Nanobody substitutions against an HPt domain-containing protein

The target is an HPt domain-containing protein from Kiritimatiellales.

Target sequence: MSDGGNPREWIAEYIPDLEQRMNAFAVEAMEMDEELKEAFCSELALQSGELEAGLRDNDHERIRRAAHSIKGMGGTIGLPEISVLAEEIGSCVKEGREERCAELARAFIQWSRNYTGQGS

Starting nanobody, numbered sequentially along the chain: DVQLVESGGGVVQPGGSLRLSCVASGYTFDFPLLGWYRQAPGKEREKVAHILASGDISYADSAKGRFTISRDESKNTVYLQMNSLRPEDTAAYYCRAFNLNSGADYWGQGTLVTVSS

Computed backbone of the complex, before any changes:
């Protein structure tokens, strides 16, 4: 991945109204020290694993919980676009849009692997 | 609201041991990051140890082999067992808990550890 682009750019291809929706998650990004960055990456890997397992097992509640957790953290770390993506995953699960849910979830999982340095 | 209260500090001779406790009041004890930090007079605050929600534990080089972080979820408490204490361990020790969803970065008021003869 190394230069797979800004997450905002590729998320916009899936969610055309991304810029408008980001406002709901645009909080003042906190300054993150090294321990907070490490905790974020650890939590991201954990929730990405939950999302992947939910897809594998067709476990809608597991997907919903993972998406809810991801939605809560994106704005805090200065990536409100991730919160929008997670919100859309949650909506897709609730509305029974399985193909779109899987598409968005797999894109998130791939991005998170590169972000945490677990993808290659 | 979450409030962190440290205890267990004091004066101890070199080579001695202390066990610090940090009790979280209010909300349930479910944080992506729990940790111990310290600040000696005239120095920057530094990490001593942390434990992540994954269970992963990390120690500063100065603490490895001498200090042990652990937690007891039933008591909403995180511990720092400090053995083989040295004068350079003299510092105020702070407990930290961080909630990624809210962005809440909680710090205790600190407990003083003095290592001297």
């Amino acid at each position: 991945m190394s230069d797979g682009g800004n997450p905002r750019e590729w998320i916009a291809e899936y969610i055309p109204d991304l810029e408008q929706r980001m406002n709901a998650f645009a909080v003042e990004a906190m300054e993150m020290d090294e321990e907070l960055k490490e905790a974020f990456c650890s939590e991201l890997a954990l929730q990405s694993g939950e999302l992947e397992a939910g897809l594998r097992d067709n476990d809608h509640e597991r997907i919903r919980r993972a998406a809810h957790s991801i939605k809560g953290m994106g704005g805090t770390i200065g990536l409100p676009e991730i919160s929008v993506l997670a919100e859309e995953i949650g909506s897709c699960v609730k509305e029974g849009r399985e193909e779109r849910c899987a598409e968005l979830a797999r894109a998130f999982i791939q991005w998170s692997r590169n972000y945490t340095g677990q993808g290659s | 609201d979450v409030q962190l209260v440290e205890s267990g500090g004091g004066v101890v001779q070199p080579g001695g041991s202390l066990r610090l406790s940090c009790v979280a009041s209010g909300y349930t004890f479910d944080f992506p990051l729990l940790g111990w930090y310290r600040q000696a007079p005239g120095k920057e605050r530094e990490k001593v140890a942390h434990i992540l929600a994954s269970g992963d534990i990390s120690y500063a080089d100065s603490a490895k082999g001498r200090f042990t972080i652990s937690r007891d979820e039933s008591k909403n408490t995180v511990y720092l067992q400090m053995n083989s204490l040295r004068p350079e361990d003299t510092a105020a020790y702070y407990c930290r808990a961080f909630n990624l969803n809210s962005g809440a970065d909680y710090w205790g008021q600190g407990t003083l550890v003095t290592v001297s003869s």

Every structure and outcome here comes from computational prediction, and no binding was measured.

Q: What do P32R in the binder's CDR1 loop and L100M in CDR3 do together?

A: Predicted binding is stronger, and this design becomes the running best. Proline only grazed the target, whereas R32 forms a salt bridge with the target's E43. M100 keeps leucine's contacts with the target's F40, E43 and M73 and adds A39, but loses a backbone hydrogen bond to T76. Neither substitution can be credited alone.

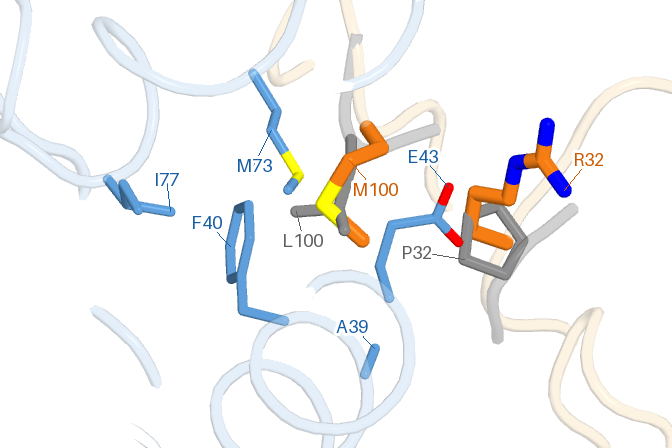
L100M and P32R near the target's A39, F40, E43 and M73, with old side chains gray, new ones orange and target residues blue. Only one of the repeated predictions is pictured each time, with dashes for its possible hydrogen bonds; the text follows the consensus of the predictions, so the two can differ.

Q: What happens with R32A?

A: The design ranks better and is carried forward. Alanine gives up the salt bridge and hardly reaches the target, while the binder's L33 gains contact with the target's A39 and M100 recovers the bond to T76. The bridge was dispensable, and a small side chain may let its neighbours settle more comfortably.

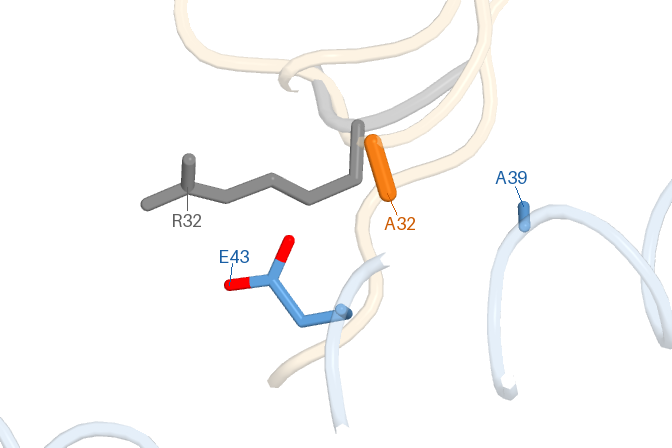
R32A beside the target's A39 and E43.

Q: How does S54N in CDR2 fare with N101A in CDR3?

A: The ranking is about the same, so the running best stands. Asparagine preserves serine's hydrogen bond to the target's S42. A101 only brushes the target's G72, where asparagine had rested, suggesting that this contact contributes little.

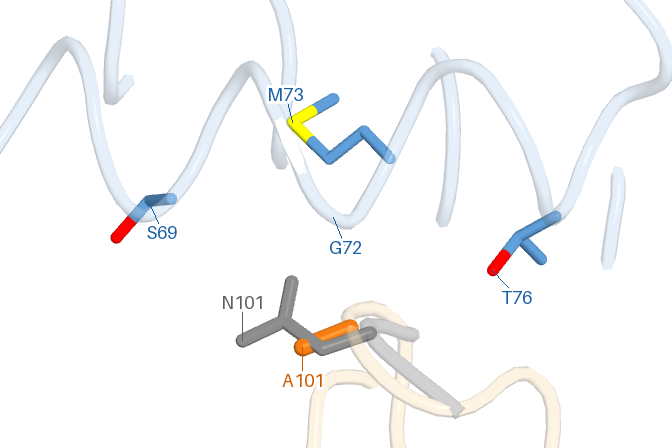
N101A near the target's S69, G72, M73 and T76.

Q: What about A53R in CDR2?

A: This substitution is predicted to strengthen binding and joins the running best. Alanine scarcely reached the target's E43. Arginine forms a salt bridge with it and also lies against the target's L46, so its charged tip and long hydrocarbon stem probably both find suitable partners.

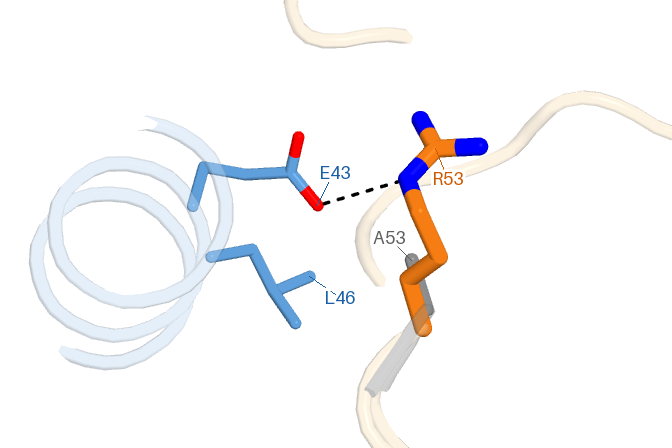
A53R with the target's E43 and L46.

Q: What follows from R96E in CDR3?

A: Predicted binding is weaker, and R96 stays. Arginine formed salt bridges with the target's D33 and E35 and leaned on L36. Glutamate loses the bridges and most of the L36 contact. The binder's K47 now pairs with E35, but that apparently cannot replace a positive charge at position 96.

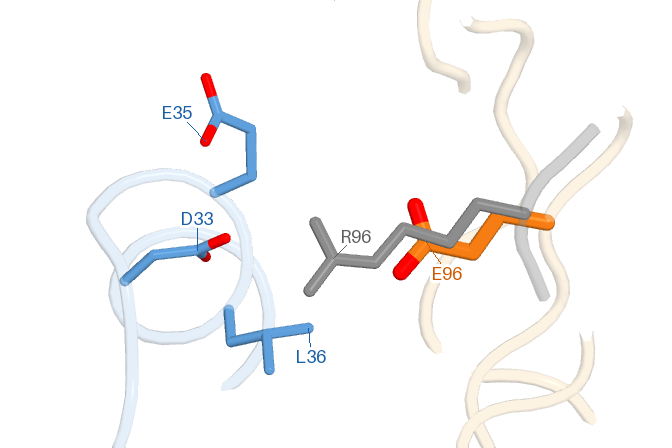
R96E with the target's D33, E35 and L36.

Q: How does S54T compare with the running best?

A: It ranks about level and is not kept. Serine hydrogen-bonded to the target's S42 and touched L46, while threonine merely skims S42. Those contacts seem to carry little weight.

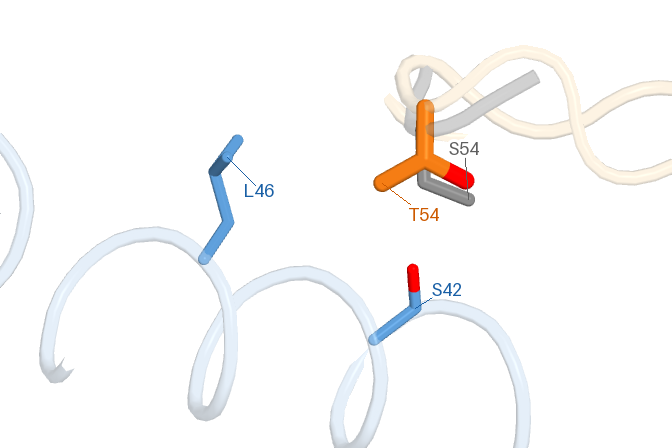
S54T beside the target's S42 and L46.

Q: What is the effect of L33R in CDR1?

A: The design is far inferior by the score and is dropped. Arginine keeps leucine's contacts with the target's E35 and A39 and even adds a salt bridge to E35. However, the binder's K47 and H50 lose contact with E35, and L52 with E38. The longer, charged side chain may disturb the fit around it.

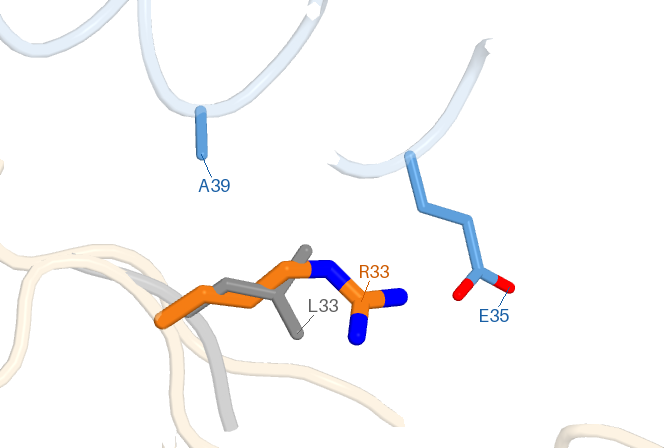
L33R with the target's E35 and A39.

Q: What does R53E do?

A: It is predicted to weaken binding, so R53 remains. Glutamate still touches the target's L46, but puts a negative charge beside E43 where there had been a salt bridge. Together with A53R, this suggests that positive charge matters here.

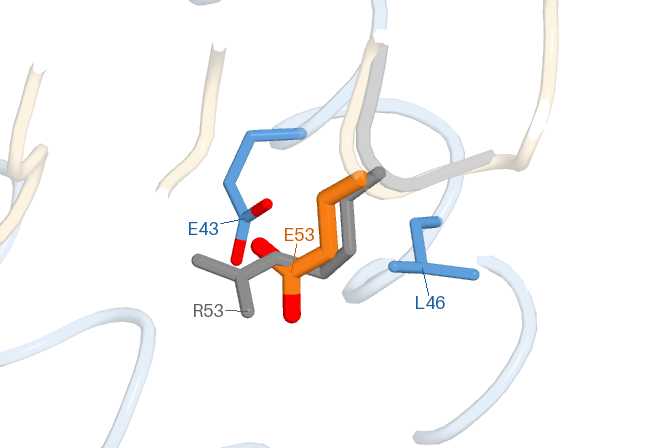
R53E with the target's E43 and L46.

Q: What if S54T is combined with M100P?

A: Predicted binding is essentially unchanged, and neither is adopted. T54 again loses the hydrogen bond to the target's S42. Proline gives up methionine's contact with the target's A39 but retains F40, E43, M73 and the backbone bond to T76. A compact nonpolar residue thus seems able to serve this largely hydrophobic patch.

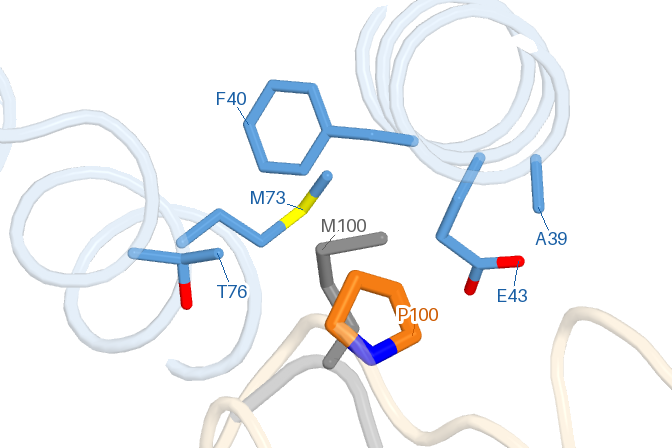
M100P among the target's A39, F40, E43, M73 and T76.

Q: How does N101L fare?

A: The ranking holds roughly steady, and N101 stays. Asparagine touched the target's G72 and made a backbone hydrogen bond to T76, while leucine rests against S69 instead. The exchange brings no evident benefit.

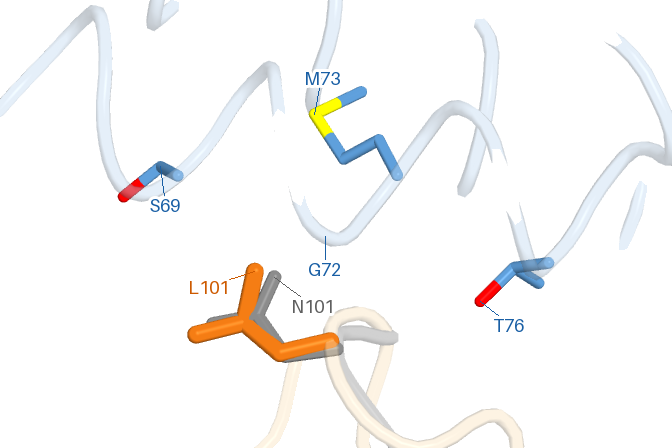
N101L near the target's S69, G72, M73 and T76.

Q: What comes of S102D in CDR3?

A: The design is comparable by the score, leaving the running best in place. Serine and aspartate both make only glancing contact with the target's T76, so the added charge probably has little to act on.

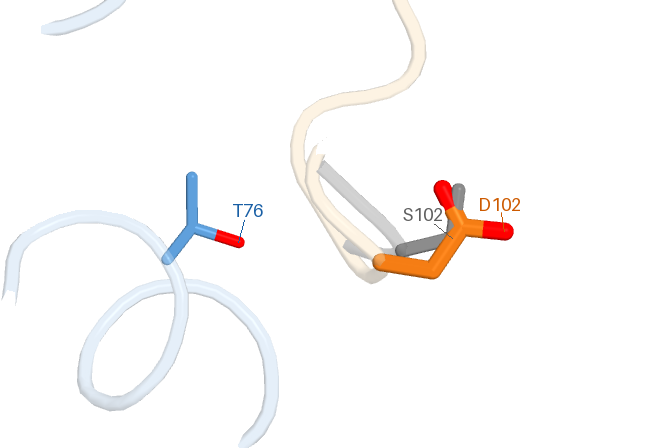
S102D beside the target's T76.

Q: What do A32S and the CDR3 substitution F98G do together?

A: The design ranks better and becomes the running best. Where alanine had come to rest against the target's E43, serine makes a hydrogen bond. Glycine abandons phenylalanine's contacts with the target's M30 and L36, but the binder's M100 takes them over while leaving M73, and N101 reaches E43. Removing the ring may let CDR3 reseat itself, though neither substitution is tested alone.

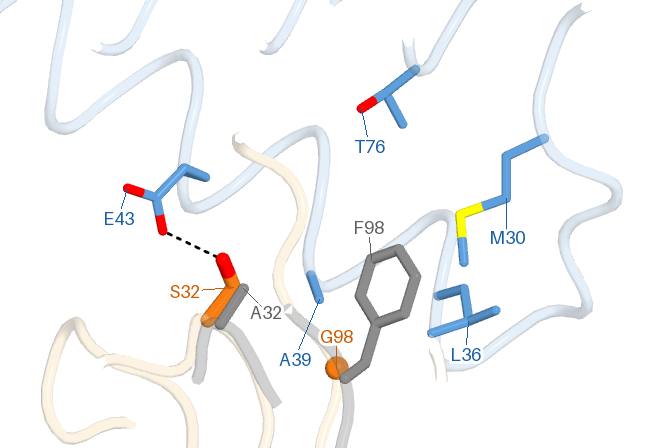
A32S and F98G with the target's M30, L36, A39, E43 and T76.

Q: What happens with M100W?

A: Predicted binding is much weaker, and methionine is retained. Tryptophan touches the target's A39, F40, E43, M73 and T76, but loses M30, L36 and the backbone bond to T76. The binder's S32 also loses its hydrogen bond to E43. The large, rigid ring probably cannot follow the surface as methionine does.

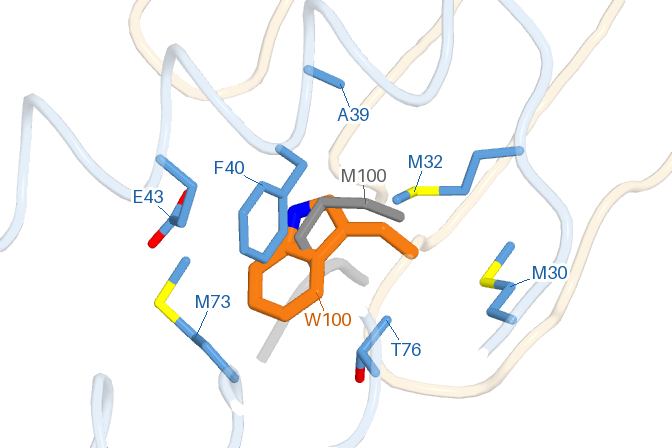
M100W among the target's M30, A39, F40, E43, M73 and T76.

Q: How does S32E fare alongside N101H?

A: The pair ranks about the same and is not carried forward. Both original residues hydrogen-bonded to the target's E43. E32 instead brings a like charge close to it, while H101 hydrogen-bonds to the target's S69 and touches G72 and M73. These gains and losses may cancel.

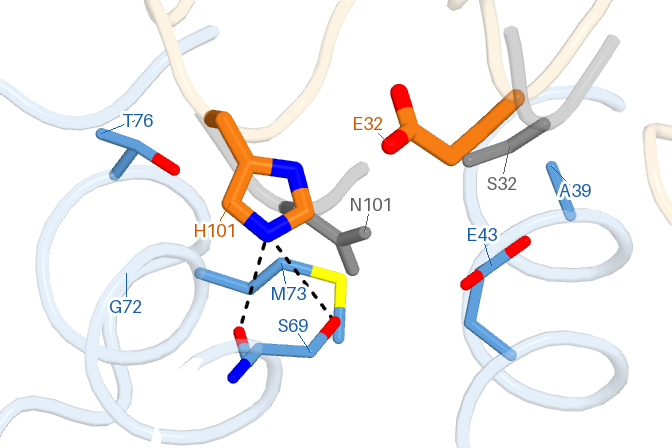
N101H and S32E near the target's E43, S69, G72 and M73.

Q: What does N101H do by itself?

A: It is inferior by the score, so N101 stays. Histidine touches the target's S69 without hydrogen-bonding to it, and asparagine's bond to E43 is gone. The binder's G103 also loses its backbone bond to T76. Histidine's effect seems to depend on its surroundings, although the contacts do not explain why it fares better with E32.

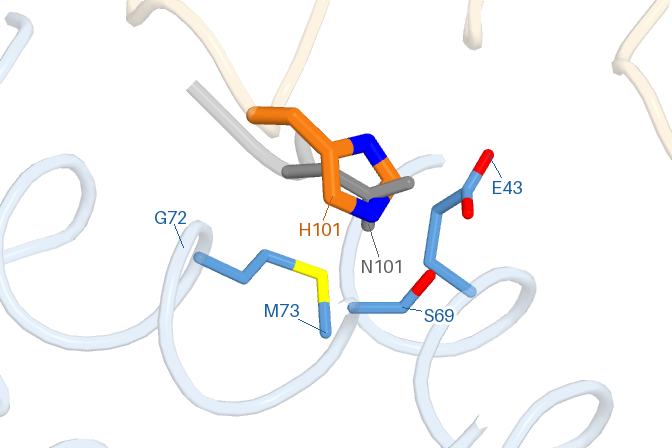
N101H near the target's E43, S69, G72 and M73.

Q: What is the result of L33S with N101G?

A: The design ranks far worse and is discarded. L33 had rested on the target's E35, and N101 on E43 and S69. The new complex cannot be modelled reliably, so its contacts are unknown. Shrinking both side chains may remove too much support, but neither can be singled out.

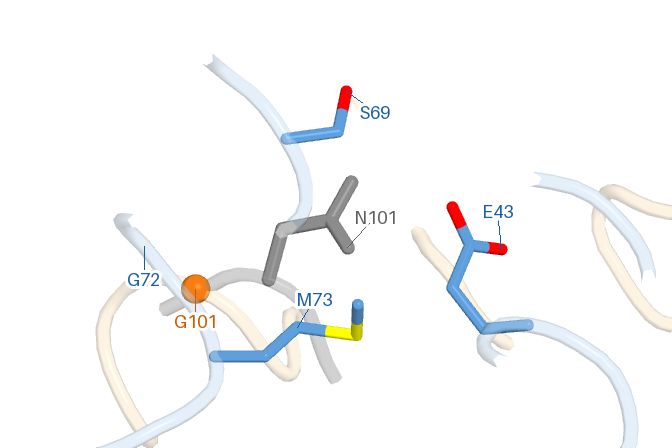
N101G with the target's E43, S69, G72 and M73.

Q: How does the combination of L33F and R53L compare?

A: Predicted binding is weaker, and the running best stands. Phenylalanine keeps leucine's contact with the target's E35 and adds A39. L53 retains the target's L46 but cannot form a salt bridge to E43, which the binder's M100 also stops touching. The lost bridge fits the earlier results at position 53, though F33 may contribute.

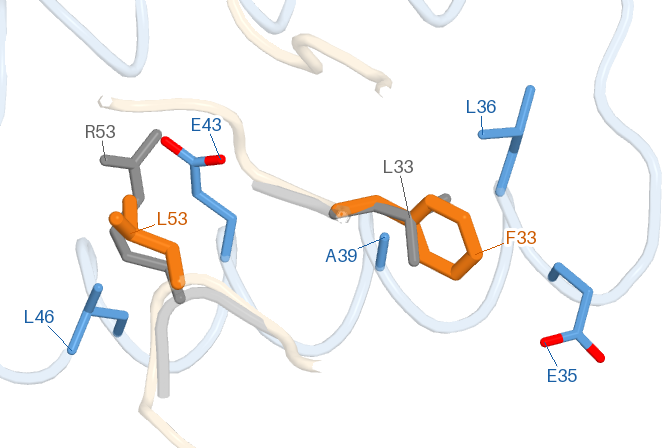
L33F and R53L with the target's E35, A39, E43 and L46.

Q: What do L52V in CDR2 and D105S in CDR3 do?

A: Together they are predicted to weaken binding greatly, and neither is kept. Valine preserves leucine's contacts with the target's E38 and A39 and adds S42. Serine loses aspartate's hold on the target's M30 and L36, and the binder's M100 and N101 slip away from E43. A shift in CDR3 is a plausible cause, but the substitutions are not tested separately.

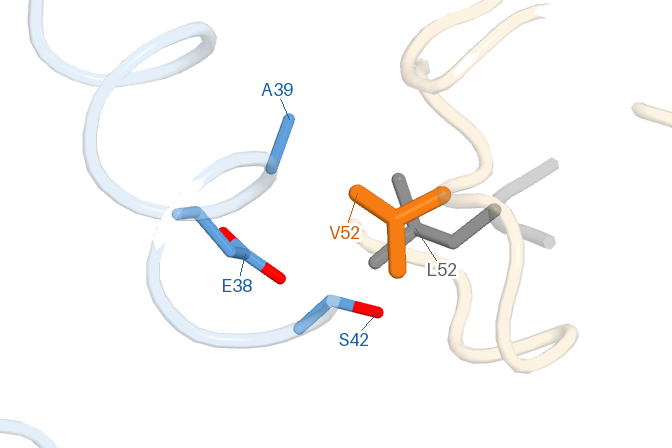
L52V beside the target's E38, A39 and S42.

The best design overall carries P32S, A53R, F98G and L100M relative to the start. It ranks far better than the starting nanobody, and its interface is predicted with confidence.

Final sequence: DVQLVESGGGVVQPGGSLRLSCVASGYTFDFSLLGWYRQAPGKEREKVAHILRSGDISYADSAKGRFTISRDESKNTVYLQMNSLRPEDTAAYYCRAGNMNSGADYWGQGTLVTVSS

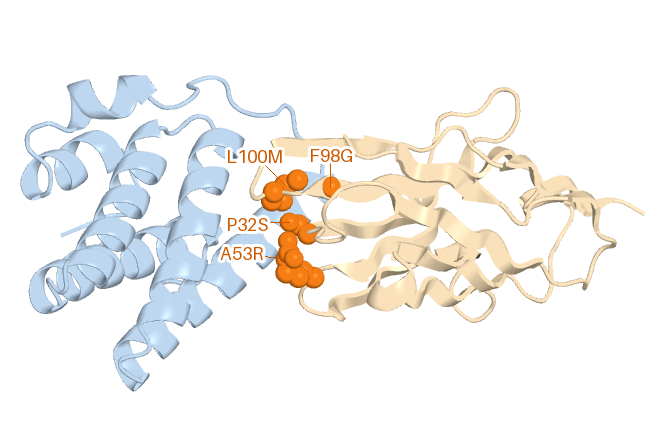
The final complex, with the target pale blue, the binder pale orange and side chains that differ from the start as orange spheres.

Q: What does this target want from a binder?

A: The predictions favor positive charges placed precisely against its acidic residues: R53 facing the target's E43, and R96 facing D33 and E35. At binder position 100 they favor a moderately sized nonpolar residue, with methionine spanning the target's M30, L36, A39 and F40 when position 98 is glycine. A small residue suits position 32, and S32 and N101 both hydrogen-bond to the target's E43.

The predictions also support keeping the binder's L33, L52 and D105, although the evidence for the last two comes from a paired change. Positions 54 and 102 tolerate the substitutions tried. Glutamate at 53 or 96, tryptophan at 100 and arginine at 33 are best avoided, and an extra salt bridge is no guarantee of stronger predicted binding.